Target, a DUF2218 domain-containing protein from Actinomycetes: MTNTATATVATTAAPRYAKQLASHLGRRSEIKEIGEDIAIVLTVGECRLHSTPEALELTATADTEEDLKTVTRVVGSHLERFGQRNELAVDWNY

Starting antibody Fv: VH: QVQLQQSGDDLVKPGASVKLSCKASGYTFDDDFFDWIKQRPGQGLEWIGRIIPGFGWIYYNEIFKGKATLTVDISSSTAYIQLSSLSSEDSAVYFCARGNILNNRMEYWGQGTSVTVSS VL: DIQMTQSPASLSASVGETVTITCRTSGDVRGYVAWYQQKQGKSPQLLVYNANKLADGVPSRFSGSGSVTQYTLKISSLQPEDFGNYYCQHYRMTPPTFGGGTKVEIK

Computed backbone of the complex, before any changes:
Amino acid sequence: MTNTATATVATTAAPRYAKQLASHLGRRSEIKEIGEDIAIVLTVGECRLHSTPEALELTATADTEEDLKTVTRVVGSHLERFGQRNELAVDWNY
Amino acid sequence: QVQLQQSGDDLVKPGASVKLSCKASGYTFDDDFFDWIKQRPGQGLEWIGRIIPGFGWIYYNEIFKGKATLTVDISSSTAYIQLSSLSSEDSAVYFCARGNILNNRMEYWGQGTSVTVSS
Amino acid sequence: DIQMTQSPASLSASVGETVTITCRTSGDVRGYVAWYQQKQGKSPQLLVYNANKLADGVPSRFSGSGSVTQYTLKISSLQPEDFGNYYCQHYRMTPPTFGGGTKVEIK
């Protein structure tokens, strides 16, 4: 069973945040480039990053609800840290 | 490099509780975990559970719910496991392991703590 | 939960021989398999991760292979220090699980 969560983070700097996430998390996970999108591939699931001029769109998937919570928390907390100066918040829709 | 130092071996009586510790040294990340693993004499490895201190999350193997309680002191980077209502079945070596949830690997292992439950 | 079925449970081999240990998984673990060596009285030591990658400092006589539900650890040219117990483990999802172990004895 595949579990999915999404978030849309309002920002005009989406490509920069996507590259920050990929660079930082890629030290311990696999990063895939799919067209202009980036996928962060964790062992227990993955998160796809889609940049628009107004937002960074996140789609997290995992085989279990517990693993989905892991993917969303890891990606969300790192993104919030990078966007702390701009008070970025990642609100997941499950 | 991360090192894990576990507390000393214990000899305990049936029905008592014991609390074991695992102190991590080295660089720590919010998404690092501690795992606890049980090994009875001459037997294999059995995963007890995981604690992720930066997130405050705790996961248990179902067979250890009610037996094991995982806690952590974030300021000292020390994880704890408390084993309750001890019986001979609990006599084992208990390992802690540490890794990062991005790759989910148990990269570092402590030396193990032997718990012996005497009758 | 994904179960790991490890075989053989034990084997005996001479120094210089090549041995193979196999783990079969009850579901696809997508190559997220580790192999550990455990000497008597010691903690497990990581040998191989992600099915086929050697951990730092591990001699090249160790190699891992496999995919989907079947994974293999190969020890080429056995040395006296290679006897001990070997465990496979998946970490594809929670909970991680271990194989039952293989005791390698040197003749």
């Amino acid at each position: 069973m595949t579990n999915t969560a999404t978030a849309t983070v309002a920002t005009t700097a989406a490509p920069r945040y996507a590259k920050q996430l990929a660079s930082h998390l890629g030290r311990r996970s696999e990063i895939k480039e799919i067209g202009e999108d980036i996928a962060i591939v964790l062992t227990v699931g993955e998160c796809r990053l889609h940049s628009t001029p107004e937002a960074l769109e996140l789609t997290a998937t995992a085989d279990t609800e517990e693993d989905l919570k892991t993917v969303t928390r890891v990606v969300g907390s790192h993104l919030e840290r990078f966007g702390q100066r701009n008070e970025l918040a990642v609100d997941w829709n499950y | 490099q991360v090192q894990l130092q576990q507390s000393g071996d214990d000899l305990v009586k049936p029905g008592a509780s014991v609390k074991l510790s695992c102190k991590a040294s080295g660089y720590t990340f919010d998404d690092d975990f501690f795992d606890w693993i049980k090994q009875r004499p001459g037997q294999g490895l059995e995963w007890i559970g995981r604690i992720i201190p930066g997130f405050g999350w705790i996961y248990y193997n179902e067979i250890f719910k009610g037996k094991a309680t995982l806690t952590v002191d974030i300021s000292s980077s020390t994880a704890y496991i408390q084993l309750s209502s001890l019986s001979s079945e609990d006599s084992a070596v208990y390992f802690c392991a540490r890794g990062n949830i991005l790759n989910n690997r148990m990269e570092y292992w402590g030396q193990g703590t032997s718990v012996t439950v005497s009758s | 939960d994904i179960q790991m079925t490890q075989s053989p449970a034990s084997l005996s081999a001479s120094v210089g021989e090549t041995v193979t240990i196999t783990c079969r998984t009850s579901g696809d673990v997508r190559g997220y398999v580790a192999w550990y060596q455990q000497k008597q009285g010691k903690s497990p030591q990581l040998l191989v991760y992600n099915a086929n990658k050697l951990a730092d400092g591990v001699p090249s006589r160790f190699s891992g292979s496999g995919s989907v539900t079947q994974y293999t650890l190969k020890i080429s040219s056995l040395q006296p220090e290679d006897f001990g117990n070997y465990y496979c483990q998946h970490y594809r999802m929670t909970p991680p699980t271990f194989g039952g172990g293989t005791k390698v004895e040197i003749k």

The site spanned target helices bearing Leu25, Arg28, Asp67, Val74, His78 and Arg81, alongside strand residue Leu42 and loop residues Thr43 and Asp63. Numbering is sequential along each chain; antibody residues are marked heavy or light, and all others are the target's. Every structure and effect described here came from computation, not experiment.

The first trial, heavy L102F with light Y91V, was predicted to weaken binding. Heavy Leu102, in CDR-H3, had nestled among Leu25, Arg28, Leu42 and Val74, and phenylalanine kept those neighbors while adding Ser29. Light Val91 only grazed Thr43, where tyrosine had rested, and heavy Asp31 traded its His78 hydrogen bond for a salt bridge to Arg28. Either swap could have been responsible.

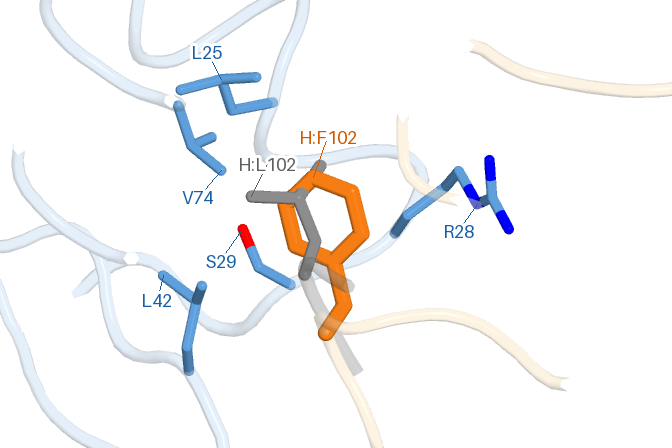
Heavy L102F among target Leu25, Arg28, Leu42 and Val74, with the old side chain gray, the new one orange and target residues blue. Throughout, dashed lines are the polar contacts of just the one model drawn; the text goes by what most predictions agree on, which may be fewer bonds.

With heavy D31P, heavy N103L and light Y91E, predicted affinity fell sharply. Proline still touched His78 but lost aspartate's hydrogen bond, and light Glu91 scarcely reached Thr43. Heavy Leu103 gained contact with Arg28 while heavy Leu102 lost both Arg28 and Leu25, suggesting disturbed hydrophobic packing.

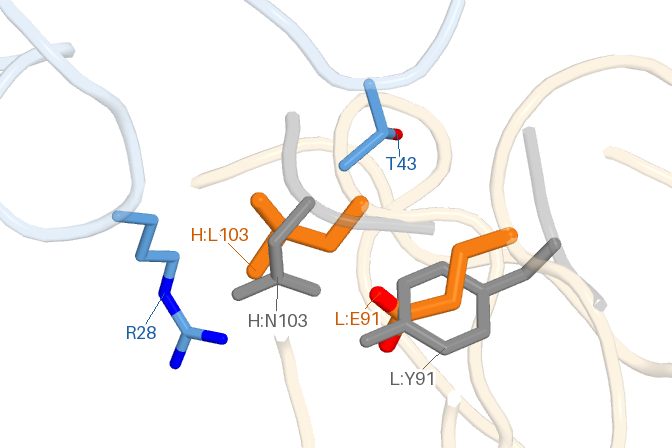
Heavy N103L and light Y91E with target Arg28 and Thr43.

Light R30K and Y32L, in CDR-L1, brought a predicted loss. The first gave up only a faint contact with Asp63, but the second removed a ring lying against Thr43, and light Arg92 lost its hydrogen bond there. Leucine probably covered this loop less well than tyrosine.

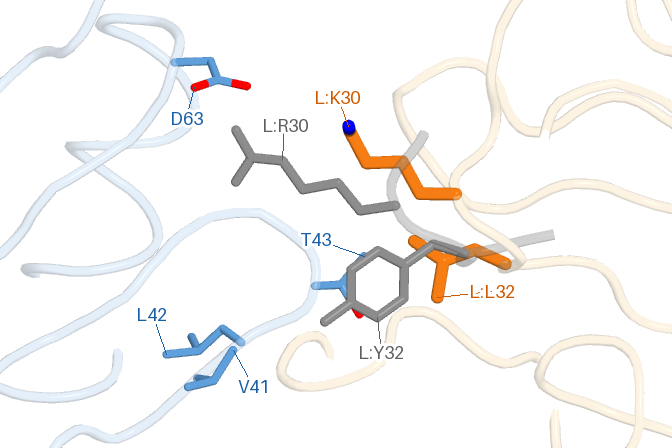
Light Y32L and R30K near target Leu42, Thr43 and Asp63.

Heavy F55N with light R92I was predicted to weaken binding greatly. The CDR-H2 phenylalanine had leaned on Arg73 and Val74, whereas the small, polar asparagine found no lasting partner. Isoleucine gave up arginine's Asp63 salt bridge and its hydrogen bond to the Thr43 backbone. Heavy Trp57 and Leu102 also shed helix contacts.

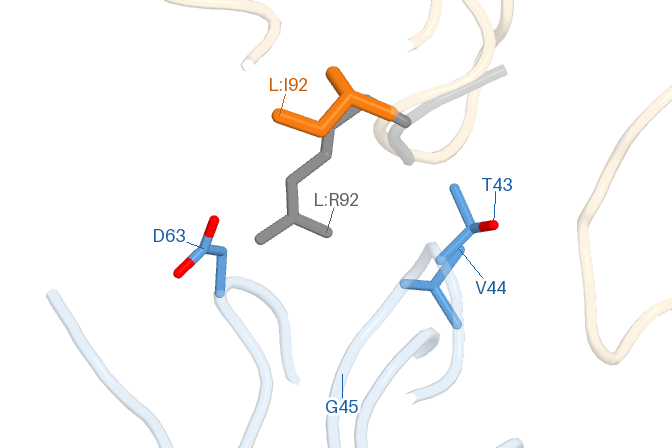
Light R92I beside target Thr43, Val44 and Asp63.

Heavy D31T and light R92T produced a predicted gain and became the running best. Both threonines merely brushed the target, giving up the His78 hydrogen bond and the arginine's bonds to Thr43 and Asp63. However, heavy Asp30 took over His78, and heavy Phe29 reached Arg27. The benefit may have come from CDR-H1 settling differently, and light Arg92 was evidently dispensable.

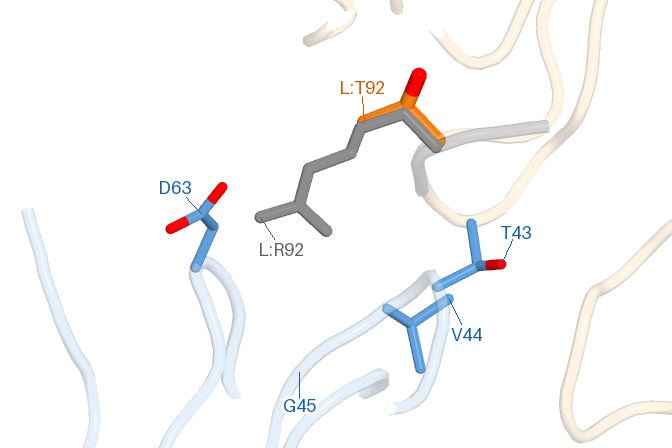
Light R92T beside target Thr43, Val44 and Asp63.

A large predicted loss followed heavy N103G, light R30Y and light P96V. Heavy Asn103 and, by now, light Arg30 had both hydrogen-bonded to Thr43, while light Pro96 had no regular partner. The variant could not be placed reliably, so its contacts offered no explanation, though adding glycine and removing proline can both loosen loops.

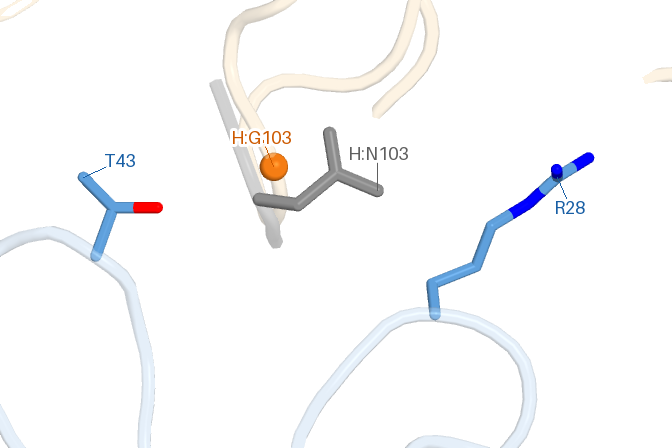
Heavy N103G with target Arg28 and Thr43.

Predicted affinity fell with heavy Y59F and light T94V. Each swap removed a hydroxyl while roughly preserving shape. Heavy Tyr59 had hydrogen-bonded to Thr70 and light Thr94 to Asp67, and neither replacement held on to the target. This polar stretch of helix seemed to need hydrogen-bonding partners.

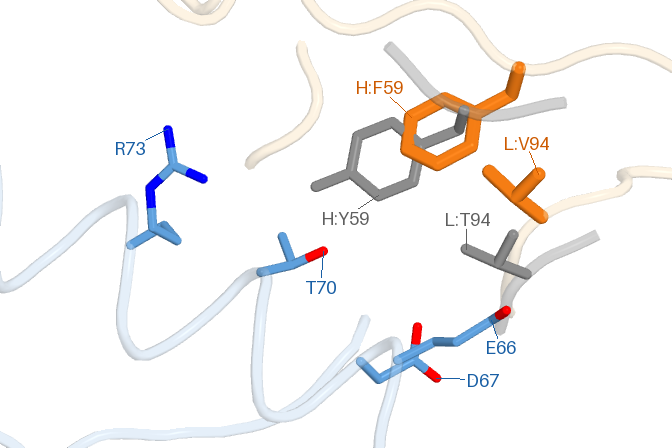
Heavy Y59F and light T94V facing target Glu66, Asp67, Thr70 and Arg73.

The next trial, heavy T31D with light M93L, was predicted to weaken binding. The restored aspartate reclaimed His78, while heavy Asp30 lost it and heavy Phe29 left Arg27. Light Leu93 dropped methionine's faint contacts. The reversal suggested that the two aspartates competed for one histidine, with heavy Asp30 the better partner.

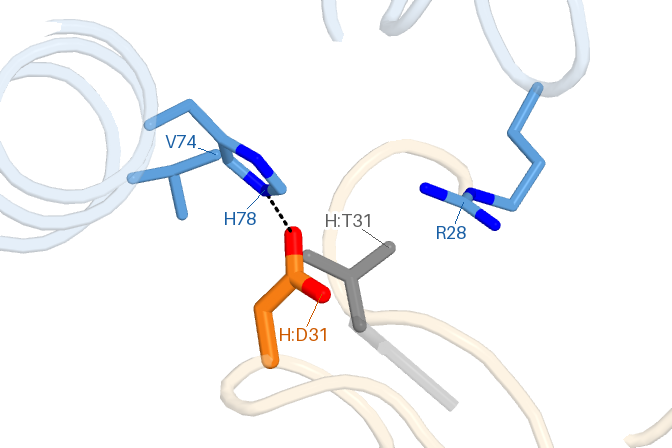
Heavy T31D near target Arg28, Val74 and His78.

Heavy D30N and L102G caused a steep predicted loss. Aspartate had bonded to His24, His78 and Arg81, but neutral asparagine could not form the salt bridge and bonded only to Ser77. Glycine kept the backbone link to Thr43 yet vacated leucine's hydrophobic niche, and the antibody shifted on the target.

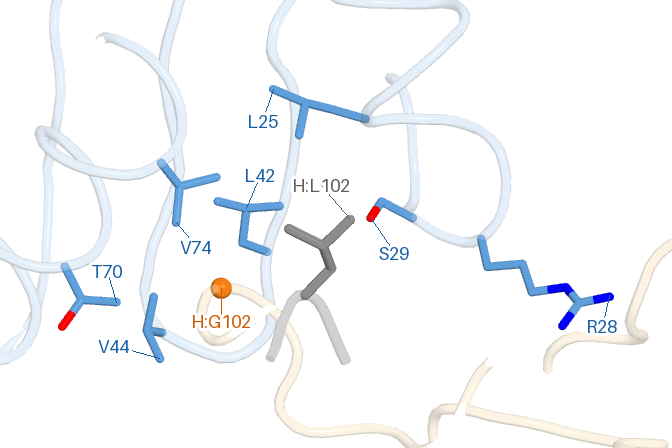
Heavy L102G amid target Leu25, Arg28, Leu42 and Val74.

Predicted affinity rose with heavy F33T, heavy N103T and light M93L, making this the running best. Heavy position 33 had no consistent contact before or after, heavy Thr103 kept the backbone hydrogen bond to Thr43, and light Leu93 only skimmed the surface around Asp63. Heavy Asn104 gained contact with Val44, but these small differences did not clearly explain the result.

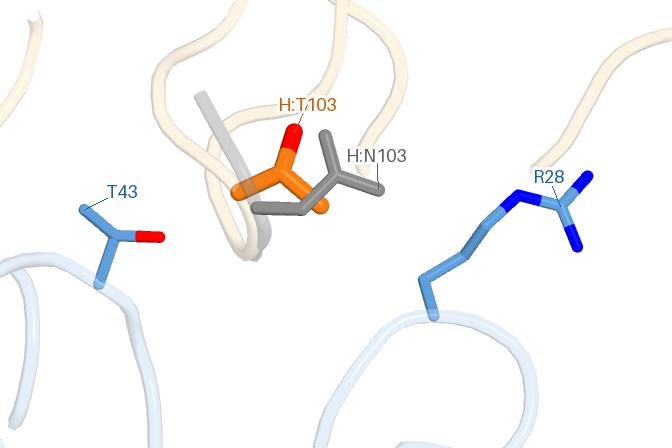
Heavy N103T with target Arg28 and Thr43.

Together, heavy F29P, F55Q and N104I were predicted to weaken binding severely. Heavy Phe29 had covered His24, Arg27 and Arg28; heavy Phe55 had come to lie on Ser77, His78 and Arg81; and heavy Asn104 had met Thr43 and Val44. No dependable arrangement emerged for the variant. Losing both rings was a plausible cause, since aromatics stack well against histidine and arginine.

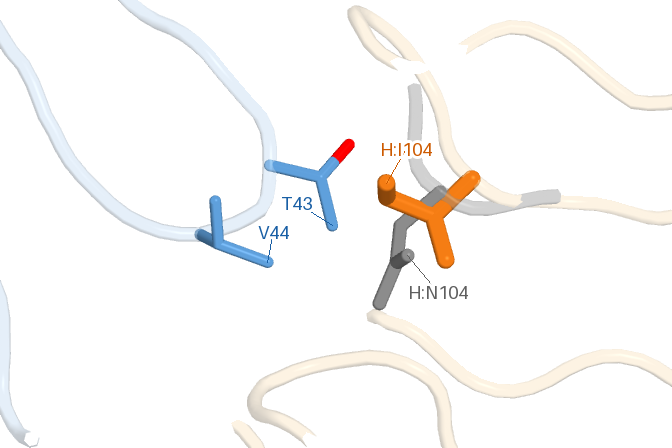
Heavy N104I beside target Thr43 and Val44.

For heavy N100D with light T92L, predicted affinity dropped. Aspartate added a salt bridge to the existing Arg28 contact, and heavy Asp32 formed another. Leucine stayed as peripheral as threonine, but light Arg30 lost its Thr43 hydrogen bond. New charge pairs need not pay off, partly because charged groups must shed water to form them.

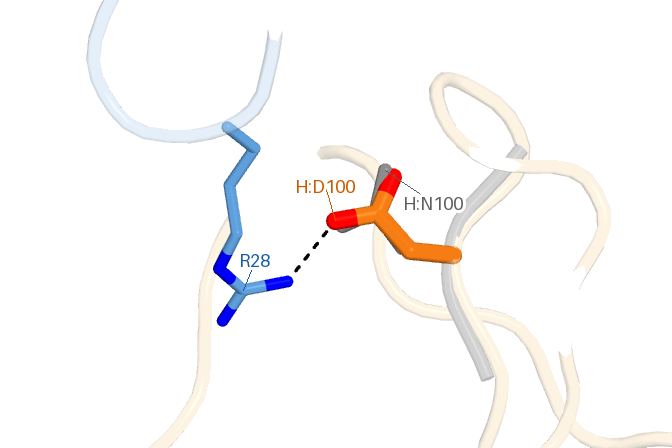
Heavy N100D with target Arg28.

Heavy F29W and W57L gave a predicted loss. The larger ring at heavy 29 kept Arg27 but left His24 and Arg28. Heavy Trp57 had spanned Arg73, Val74 and Ser77, whereas leucine met Lys69 and Arg73. Heavy Asp30 also lost His24, so the original ring sizes seemed to fit these helices better.

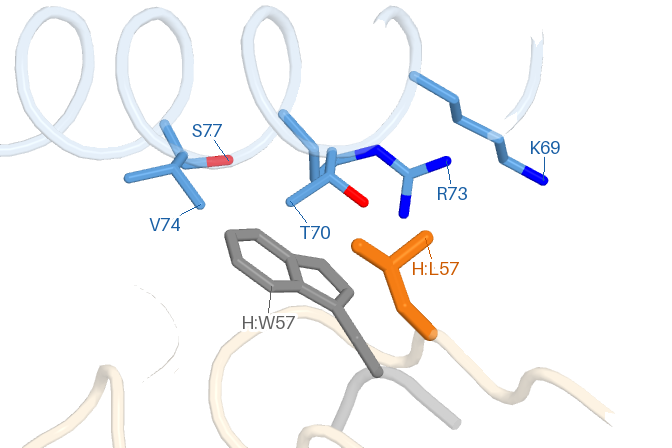
Heavy W57L along target Lys69, Arg73, Val74 and Ser77.

Predicted affinity fell steeply when heavy L102F was paired with light L93I. Phenylalanine retained most of leucine's neighbors, though not Ser29, and isoleucine remained marginal. Farther off, heavy Phe29 lost His24 and Arg27, and heavy Asp30 lost His24. The bulkier ring may have displaced CDR-H1, although its effect was not isolated.

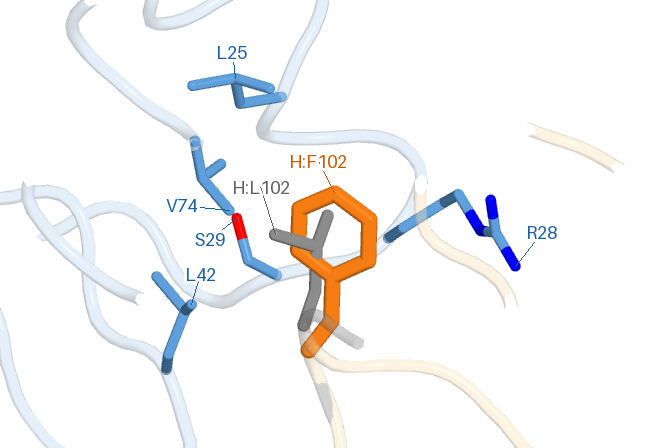
Heavy L102F among target Leu25, Arg28, Ser29, Leu42 and Val74.

Heavy L102W with N104P led to a large predicted loss. The original residues had filled the hydrophobic niche and rested against Thr43 and Val44, and the new complex was too uncertain to interpret. Tryptophan may have been too large, or proline may have distorted CDR-H3.

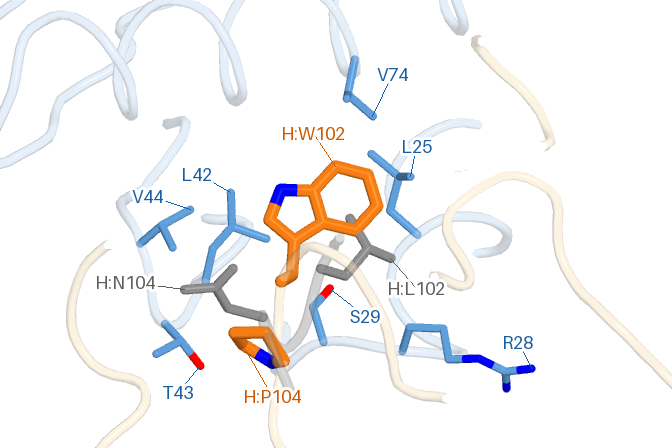
Heavy L102W and N104P with target Leu25, Arg28, Leu42, Thr43, Val44 and Val74.

The best design overall carried heavy D31T, F33T and N103T with light R92T and M93L. Its interface was confidently modelled, and its predicted binding was much stronger than the starting antibody's.

Final design: VH: QVQLQQSGDDLVKPGASVKLSCKASGYTFDTDTFDWIKQRPGQGLEWIGRIIPGFGWIYYNEIFKGKATLTVDISSSTAYIQLSSLSSEDSAVYFCARGNILTNRMEYWGQGTSVTVSS VL: DIQMTQSPASLSASVGETVTITCRTSGDVRGYVAWYQQKQGKSPQLLVYNANKLADGVPSRFSGSGSVTQYTLKISSLQPEDFGNYYCQHYTLTPPTFGGGTKVEIK

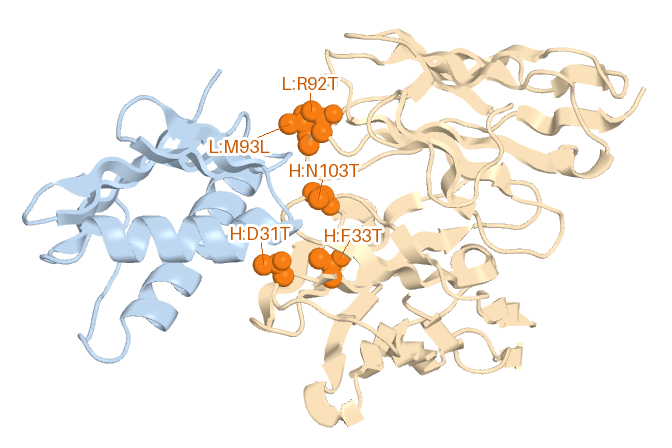
The final complex, with the target pale blue, the antibody pale orange and side chains that differ from the start as orange spheres.

Because swaps always came in groups, the lessons for single positions remained inferences. The predictions favored leucine at heavy 102, filling the niche between Leu25, Arg28, Leu42 and Val74 while its backbone paired with Thr43. They favored aspartate at heavy 30 for His24, His78 and Arg81, with a neutral threonine beside it at heavy 31. The helices suited phenylalanines at heavy 29 and 55 and tryptophan at heavy 57, plus hydroxyls at heavy 59 and light 94 for Thr70 and Asp67. Around Thr43, the preferred set was heavy Thr103 and Asn104 with light Arg30, Tyr32 and Tyr91.

The predictions argued against glycine or aromatics at heavy 102, stripping those rings or hydroxyls, putting proline into the contacting heavy loops, and seeking extra salt bridges at the expense of existing contacts.